The target is adenylate dimethylallyltransferase from the Rhizobium/Agrobacterium group.

Target sequence: MDLHLIFGPTCTGKTTTAIALAQQTGLPVLSLDRVQCCPQLSTGSGRPTVEELKGTTRLYLDDRPLVEGIIAAKQAHHRLIEEVYNHEANGGLILEGGSTSLLNCMARNSYWSADFRWHIIRHKLPDQETFMKAAKARVKQMLHPAAGHSIIQELVYLWNEPRLRPILKEIDGYRYAMLFASQNQITADMLLQLDANMEGKLINGIAQEYFIHARQQEQKFPQVNAAAFDGFEGHPFGMY

Starting minibinder: MTREERFFRRLKRAIEGDDDEEDVVEIIAAALRRARGLNGKLSDEEKEEIRKEAREIYTELRREVRRRRRR

Predicted complex (target, then binder):
Amino acid sequence: MDLHLIFGPTCTGKTTTAIALAQQTGLPVLSLDRVQCCPQLSTGSGRPTVEELKGTTRLYLDDRPLVEGIIAAKQAHHRLIEEVYNHEANGGLILEGGSTSLLNCMARNSYWSADFRWHIIRHKLPDQETFMKAAKARVKQMLHPAAGHSIIQELVYLWNEPRLRPILKEIDGYRYAMLFASQNQITADMLLQLDANMEGKLINGIAQEYFIHARQQEQKFPQVNAAAFDGFEGHPFGMY
Amino acid sequence: MTREERFFRRLKRAIEGDDDEEDVVEIIAAALRRARGLNGKLSDEEKEEIRKEAREIYTELRREVRRRRRR
Repeated sequence: MDLHLIFGPTCTGKTTTAIALAQQTGLPVLSLDRVQCCPQLSTGSGRPTVEELKGTTRLYLDDRPLVEGIIAAKQAHHRLIEEVYNHEANGGLILEGGSTSLLNCMARNSYWSADFRWHIIRHKLPDQETFMKAAKARVKQMLHPAAGHSIIQELVYLWNEPRLRPILKEIDGYRYAMLFASQNQITADMLLQLDANMEGKLINGIAQEYFIHARQQEQKFPQVNAAAFDGFEGHPFGMY
Repeated sequence: MTREERFFRRLKRAIEGDDDEEDVVEIIAAALRRARGLNGKLSDEEKEEIRKEAREIYTELRREVRRRRRR
């Protein structure tokens, strides 16, 4: 079967690339993002909307209530193997995401060393100015989505459950939004009614949090196999 | 070769690479749940029964890998 692996740092356009490839191939996209496994975090985890999907199919590794925590990389890897098996009769699958721990699980596992044809697109981290422009636009869209709940509406609703607070504090976007509220001596509810100046500060802060995460991702990705070419049948990742 | 035969060949390859036993057992357990149409509403007892079956399959696959290494 053909496996189309699209990976790279957050906010580098991976999801757009995956949707375009899904339109060309008719193949579903399986998200490799572990946070996207929680539908309660739909907007803030970066799930594309029905409109953005443009009739393409996006699958997730799990349908997980947030109270269970973010799916562990090894468990996500087992789910990935399962979904690949389920789609083998279709001849292909698109894999898209930036989970460094999941990708490193793949890199360490000989399961992937044969029987696949790999097509790899690695999105690179751009310069900070270019990244920040894209990240701020994404955050603004998450604050004011055309449909569904904003990232802040998700946060405020989930924050009412004290058991979820430690989990939310570990997730980019939600973590900074609560730090921002604390630093400005406002409640989570008051994040829903920020003036333009305060909203601009929130957007910039979340975008900076995304940049820090993107730099960490860039340092932790497994290396693509140096022998890899389009349709390569060996292991997609080199020795580490 | 069938999809199932490819799946078991990949599992044997993971065992040959000295991948963690519990990881391979969990992969097999997930495959058993799927083959039986069991979609995540299992009791703890049902999950453990499937894991035991997966471990038996793992043990047989490991024996096959070890026999091949002796040739």

All structures and binding effects here are computed rather than measured, and they could be mistaken.

## Mutant 1

Is changing the binder's alanine 14 to valine, alanine 30 to valine and alanine 31 to glycine bad news for binding? Ala14 grazes the target's Asn109, Ser110 and Tyr111, Ala30 grazes its Glu82, and Ala31 has no lasting contact.

Result: No, good news: predicted binding rises, and this becomes the parent sequence. Val14 rests against Tyr111 and Val30 against Glu82, while Gly31 stays uninvolved. The larger side chains may fill gaps, though no single change can take the credit.

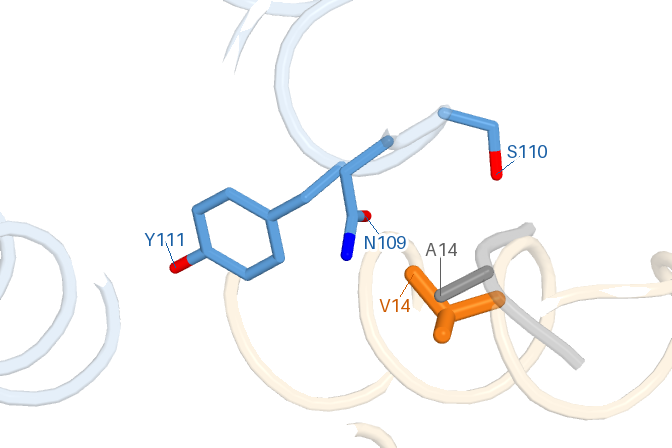
Alanine 14 to valine beside the target's Asn109, Ser110 and Tyr111, with the old side chain gray, the new one orange and target residues blue. Only one of the repeated predictions is pictured each time, with dashes for its possible hydrogen bonds; the description keeps to bonds found in a majority of the models.

## Mutant 2

Will phenylalanine 7 to histidine let the binder engage more strongly? Phe7 lies against the target's Tyr85 and Tyr111.

Result: No, less strongly in the prediction, so the parent sequence stays. His7 touches both tyrosines and adds a hydrogen bond to Tyr111, but binder Arg3 and Arg13 each lose one to the target's backbone. This aromatic patch probably prefers the larger, greasier ring.

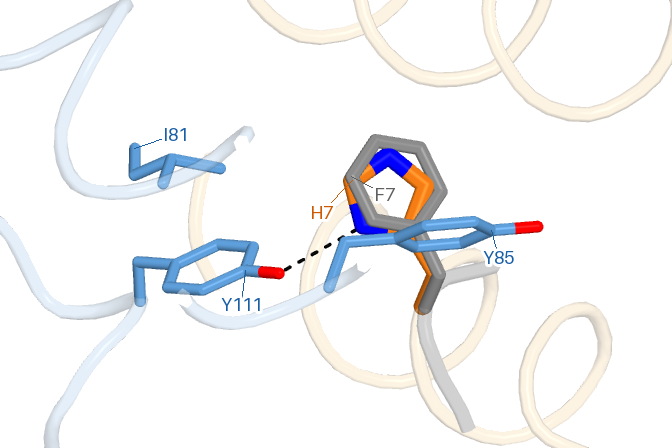
Phenylalanine 7 to histidine near the target's Ile81, Tyr85 and Tyr111.

## Mutant 3

Before we order glycine 17 to lysine, does it hurt binding? Gly17 has no stable contact with the target.

Result: No, it is predicted to help greatly, giving a new parent sequence. Lys17 leans on the target's Ser110, and binder Leu11 and Ile27 regain packing against target Tyr111 and His78. Replacing flexible glycine may also steady the first helix.

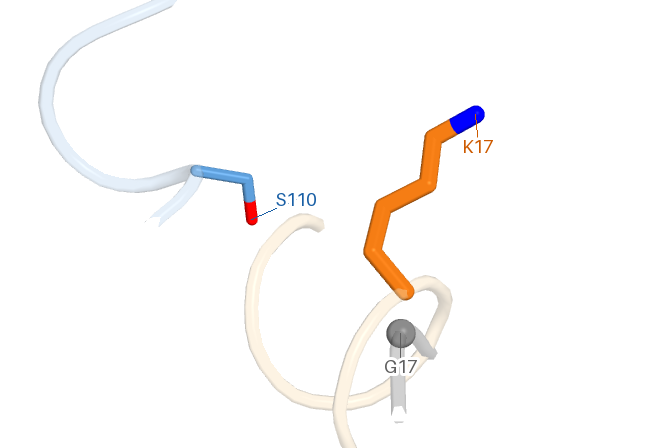
Glycine 17 to lysine beside the target's Ser110.

## Mutant 4

If we changed leucine 11 to serine, would binding suffer? Leu11 sits against the target's Tyr111.

Result: Yes, predicted binding suffers badly, and the change is dropped. Ser11 no longer holds any contact with the target. A small polar residue likely leaves a hollow beside the tyrosine and may loosen the binder's own core.

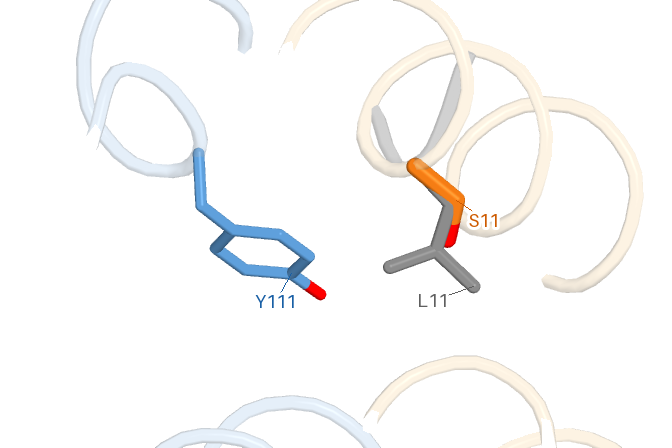
Leucine 11 to serine beside the target's Tyr111.

## Mutant 5

Do phenylalanine 7 to histidine and arginine 34 to methionine undermine the parent sequence? Phe7 touches the target's Tyr85 and Tyr111. Arg34 lies against target Glu82 and pairs with Glu83, but sits near the like-charged Arg79.

Result: Yes, modelled binding weakens, and neither is kept. His7 again hydrogen-bonds to Tyr111, while Met34 meets Glu82 and Tyr85, shedding both repulsion and salt bridge. Histidine was costly alone, so methionine's share is unclear.

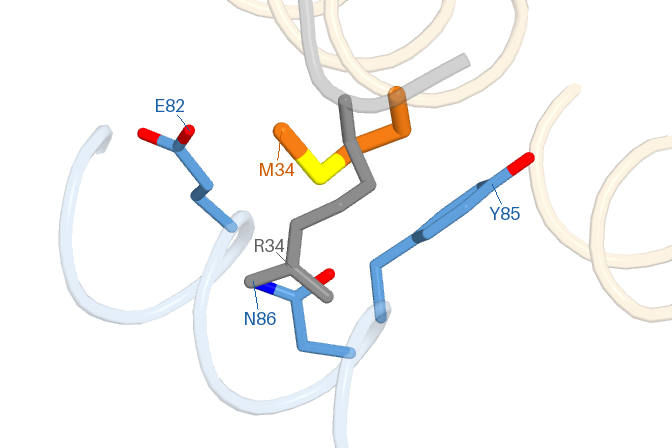
Arginine 34 to methionine near the target's Glu82, Tyr85 and Asn86, with the old binder laid onto the new pose.

## Mutant 6

Are arginine 33 to lysine and alanine 35 to methionine bad news? Neither old residue touches the target consistently.

Result: No, computed binding improves, and this is our new parent sequence. Lys33 forms a salt bridge with the target's Glu82, and Met35 settles against its Tyr85. Binder Arg34 also gains contacts with Tyr85 and Asn86, although Leu11 slips off target Tyr111. Either change could explain the gain.

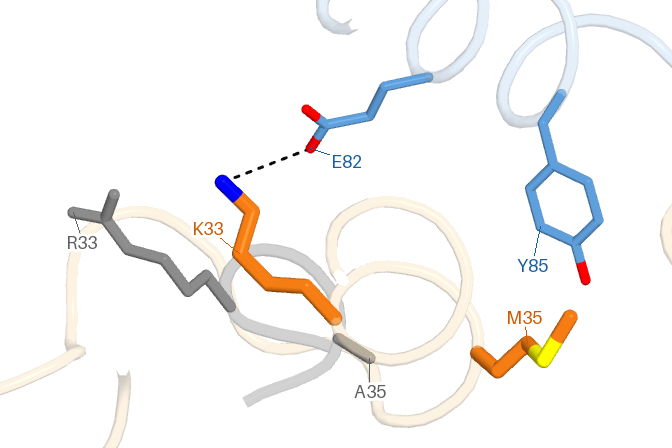
Arginine 33 to lysine and alanine 35 to methionine beside the target's Glu82 and Tyr85.

## Mutant 7

Will arginine 6 to lysine, aspartate 23 to glutamate and arginine 34 to methionine strengthen the grip? Arg6 pairs with the target's Glu88, and Asp23 hydrogen-bonds to its His78. Arg34 lies along target Glu82, Tyr85 and Asn86, with a salt bridge to Glu82 and a hydrogen bond to Asn86.

Result: No, the predicted grip is far weaker, and we discard all three. Lys6 keeps its pairing, and Glu23 keeps His78 while adding a salt bridge to target Lys74, which binder Asp20 loses. Met34 gives up arginine's polar bonds, and binder Lys33 lets go of Glu82. Leaving that acid without its positive partners may be part of the cost.

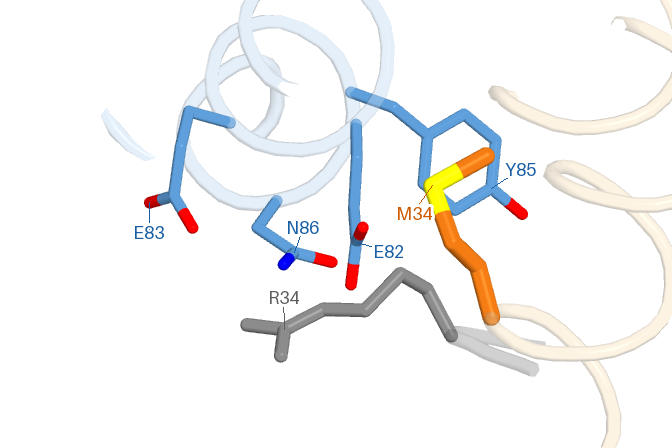
Arginine 34 to methionine near the target's Glu82, Glu83, Tyr85 and Asn86.

## Mutant 8

Before ordering arginine 34 to methionine with lysine 41 to aspartate, should we expect harm? Arg34 engages the target's Glu82, Tyr85 and Asn86, while Lys41, in a loop, has no regular partner there.

Result: Yes, predicted binding falls, so the parent sequence stands. Asp41 makes no contact either, and Glu82 again loses its salt bridges to the binder, which casts suspicion on Met34.

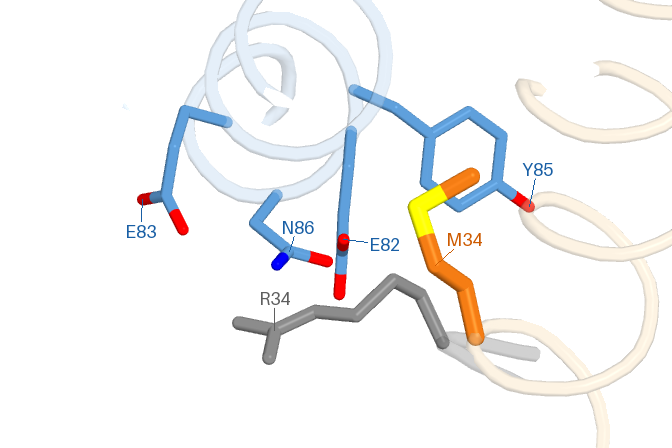
Arginine 34 to methionine beside the target's Glu82, Tyr85 and Asn86.

## Mutant 9

If we combined glutamate 4 to alanine with arginine 34 to methionine, would binding suffer? Glu4 only brushes the target's Tyr85, while Arg34 bonds to its Glu82 and Asn86.

Result: Yes, it suffers in the model, and we keep neither. Ala4 still brushes Tyr85, so the likelier cause is Met34, which offers packing without the polar bonds.

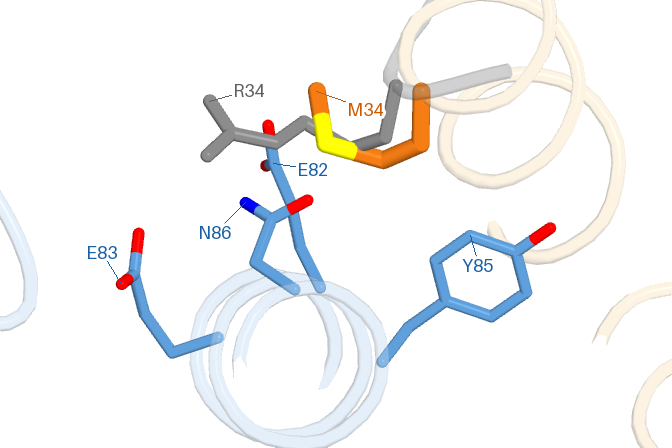
Arginine 34 to methionine among the target's Glu82, Tyr85 and Asn86.

## Mutant 10

Do arginine 13 to histidine and valine 25 to isoleucine undermine what already works? Arg13 hydrogen-bonds to the backbone of the target's Ser110 and Tyr111 and lies against its Ser113 and Ala114. Val25 has no lasting target contact.

Result: No, predicted binding keeps pace, leaving the parent sequence in place. His13 retains only a bond from its own backbone to Ser110, and Ile25 stays out of the interface. Arginine's contacts here may be worth little.

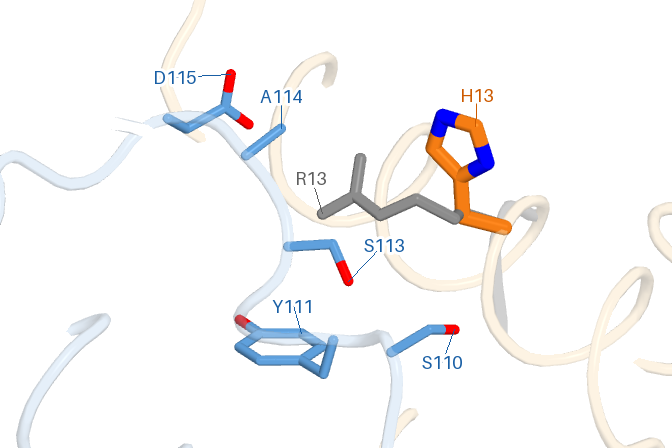
Arginine 13 to histidine near the target's Ser110, Tyr111, Ser113 and Ala114.

## Mutant 11

Is arginine 13 to histidine bad news by itself? Again, Arg13 reaches the target's Ser110, Tyr111, Ser113 and Ala114.

Result: No, the prediction is neutral, and the change is not adopted. His13 rests on Ser110 and keeps the backbone bond, so Ile25 was apparently not masking a penalty.

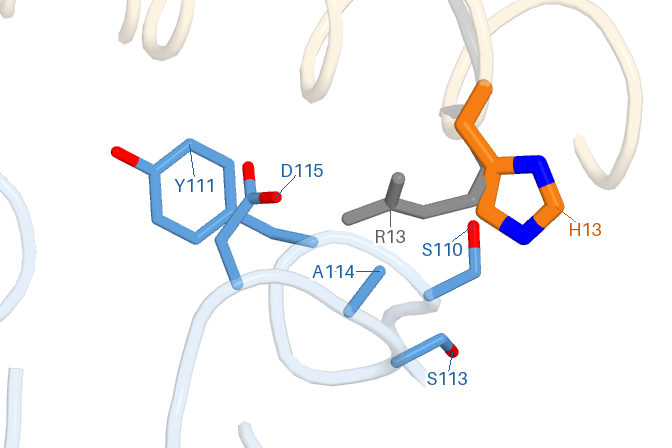
Arginine 13 to histidine beside the target's Ser110, Ser113 and Ala114.

## Mutant 12

Will arginine 3 to alanine, arginine 6 to lysine and phenylalanine 7 to histidine tighten binding? Arg3 touches the target's Tyr85 and Glu88 and hydrogen-bonds to Tyr85's backbone. Arg6 pairs with Glu88, and Phe7 meets Tyr85 and target Tyr111.

Result: No, binding is predicted to weaken, and none is retained. Ala3 loses the hydrogen bond, Lys6 keeps the salt bridge, and His7 again bonds to Tyr111. Histidine could account for the decline, but the effects are not separated.

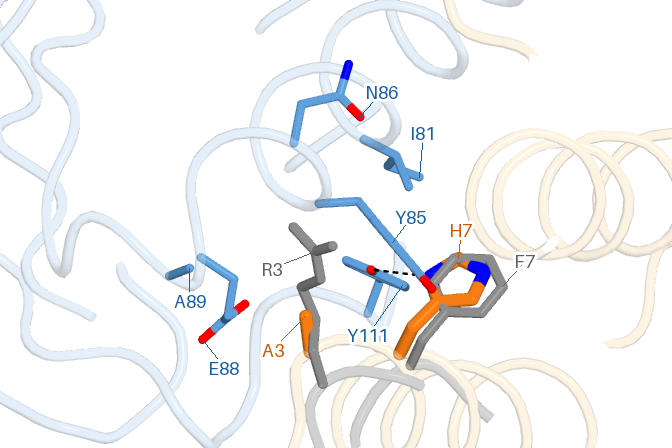
Arginine 3 to alanine and phenylalanine 7 to histidine near the target's Tyr85, Glu88 and Tyr111.

## Mutant 13

Before we order glutamate 4 to tyrosine, arginine 13 to isoleucine and aspartate 18 to glutamate, do they hurt? Glu4 skims the target's Tyr85, Arg13 engages its Ser110, Tyr111, Ser113 and Ala114, and Asp18 has no dependable contact.

Result: No, they are essentially neutral in the model, so the parent sequence remains. Tyr4 and Ile13 only skim the target, while Glu18 reaches its Asn109 and hydrogen-bonds to Ser110. Either position 13 is tolerant or the longer acid compensates.

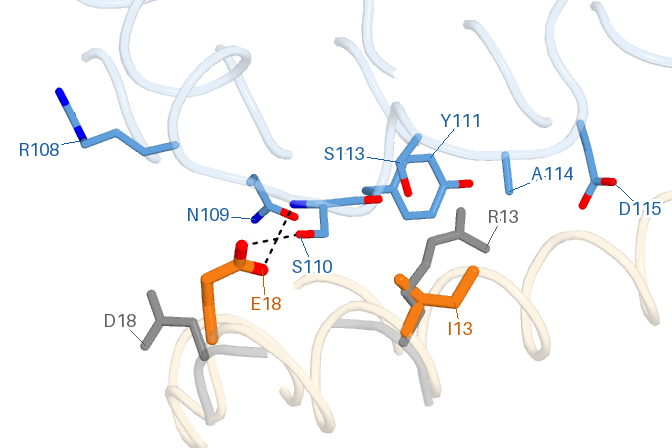
Arginine 13 to isoleucine and aspartate 18 to glutamate near the target's Asn109, Ser110, Ser113 and Ala114.

## Mutant 14

If we changed glutamate 4 to leucine, arginine 10 to methionine and aspartate 23 to glutamate, would binding suffer? Glu4 grazes the target's Tyr85, and Asp23 bonds to its His78. Arg10 bridges target Glu88 and Asp115, hydrogen-bonds to Tyr111 and lies against Phe116.

Result: Yes, predicted binding drops sharply, and the mutant is set aside. Its placement on the target is too uncertain to read contacts from. Removing a positive charge from between acids is the likeliest cause, though it is not tested alone.

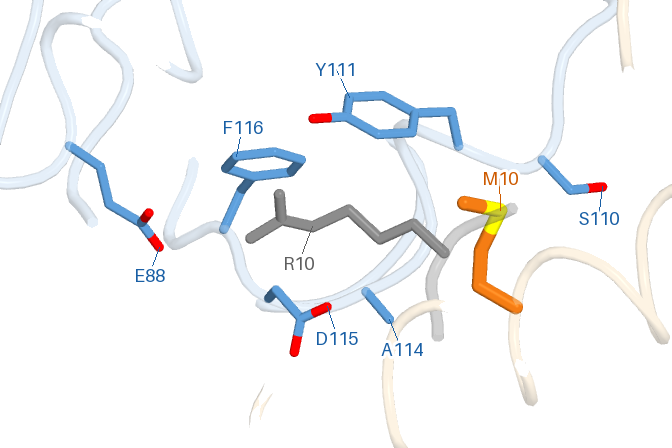
Arginine 10 to methionine near the target's Glu88, Tyr111, Asp115 and Phe116.

## Mutant 15

Does arginine 34 to methionine alone undermine the parent sequence? Arg34 pairs with the target's Glu82, bonds to its Asn86 and touches its Tyr85.

Result: Yes, computed binding declines, so arginine stays. Met34 still lies against Glu82 and Tyr85, but the polar bonds vanish, as does binder Lys33's salt bridge. With the change isolated, we can infer that packing does not make up for arginine's charge and hydrogen bonding.

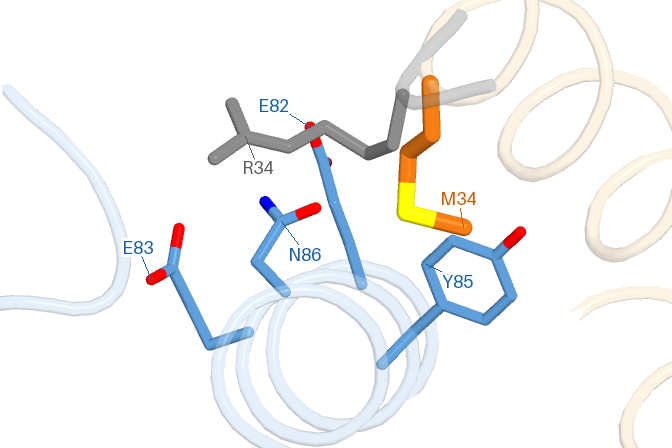
Arginine 34 to methionine facing the target's Glu82, Tyr85 and Asn86.

## Mutant 16

Is aspartate 23 to glutamate with arginine 34 to methionine bad news? Asp23 bonds to the target's His78, and Arg34 to its Glu82 and Asn86.

Result: Yes, predicted binding suffers, and neither is kept. Glu23 adds packing against His78 but does not rescue Met34, which again lacks the polar bonds. Mutant 7 differs only by Lys6 and fares worse still, implicating lysine in that combination, though the contacts do not clearly explain why.

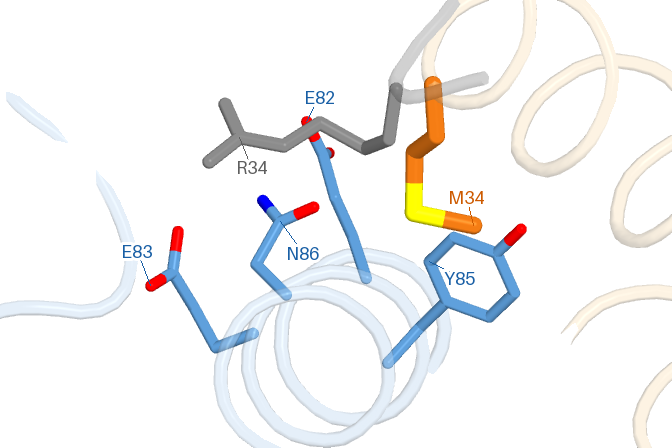
Arginine 34 to methionine next to the target's Glu82, Glu83, Tyr85 and Asn86.

## What the target wants

The best design is mutant 6, which also carries the changes of mutants 1 and 3. It is predicted to bind far better than the start, with a confidently modelled interface.

Final sequence: MTREERFFRRLKRVIEKDDDEEDVVEIIAVGLKRMRGLNGKLSDEEKEEIRKEAREIYTELRREVRRRRRR

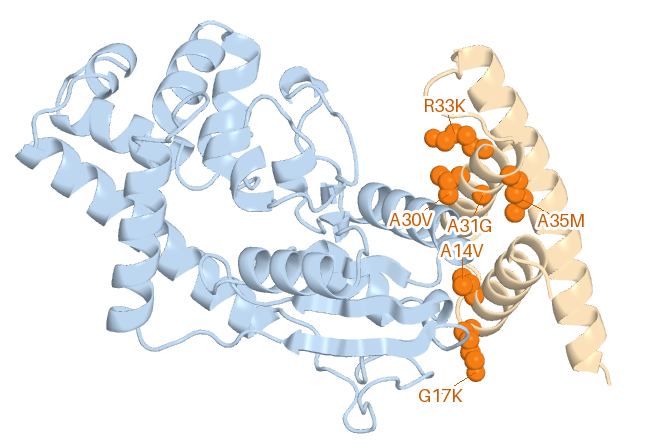
The final complex, with the target pale blue, the binder pale orange and side chains that differ from the start as orange spheres.

The predictions favor nonpolar side chains around the target's Tyr85 and Tyr111. On the binder, that means Phe7 and Leu11, the latter perhaps as structural support. Val14, Val30 and Met35 add packing, though each arrives with other changes. Lysine is strongly preferred to glycine at position 17, beside target Ser110.

They also favor positive charges facing the target's acids. Binder Arg34, joined by Lys33, meets Glu82, and, on less direct evidence, Arg6 and Arg10 belong beside Glu88 and Asp115. Binder Asp20 and Asp23 complement target Lys74 and His78, while position 13 tolerates histidine despite losing contacts.

The models argue against histidine at 7, serine at 11 and methionine at 34, and probably against removing the charge at 10.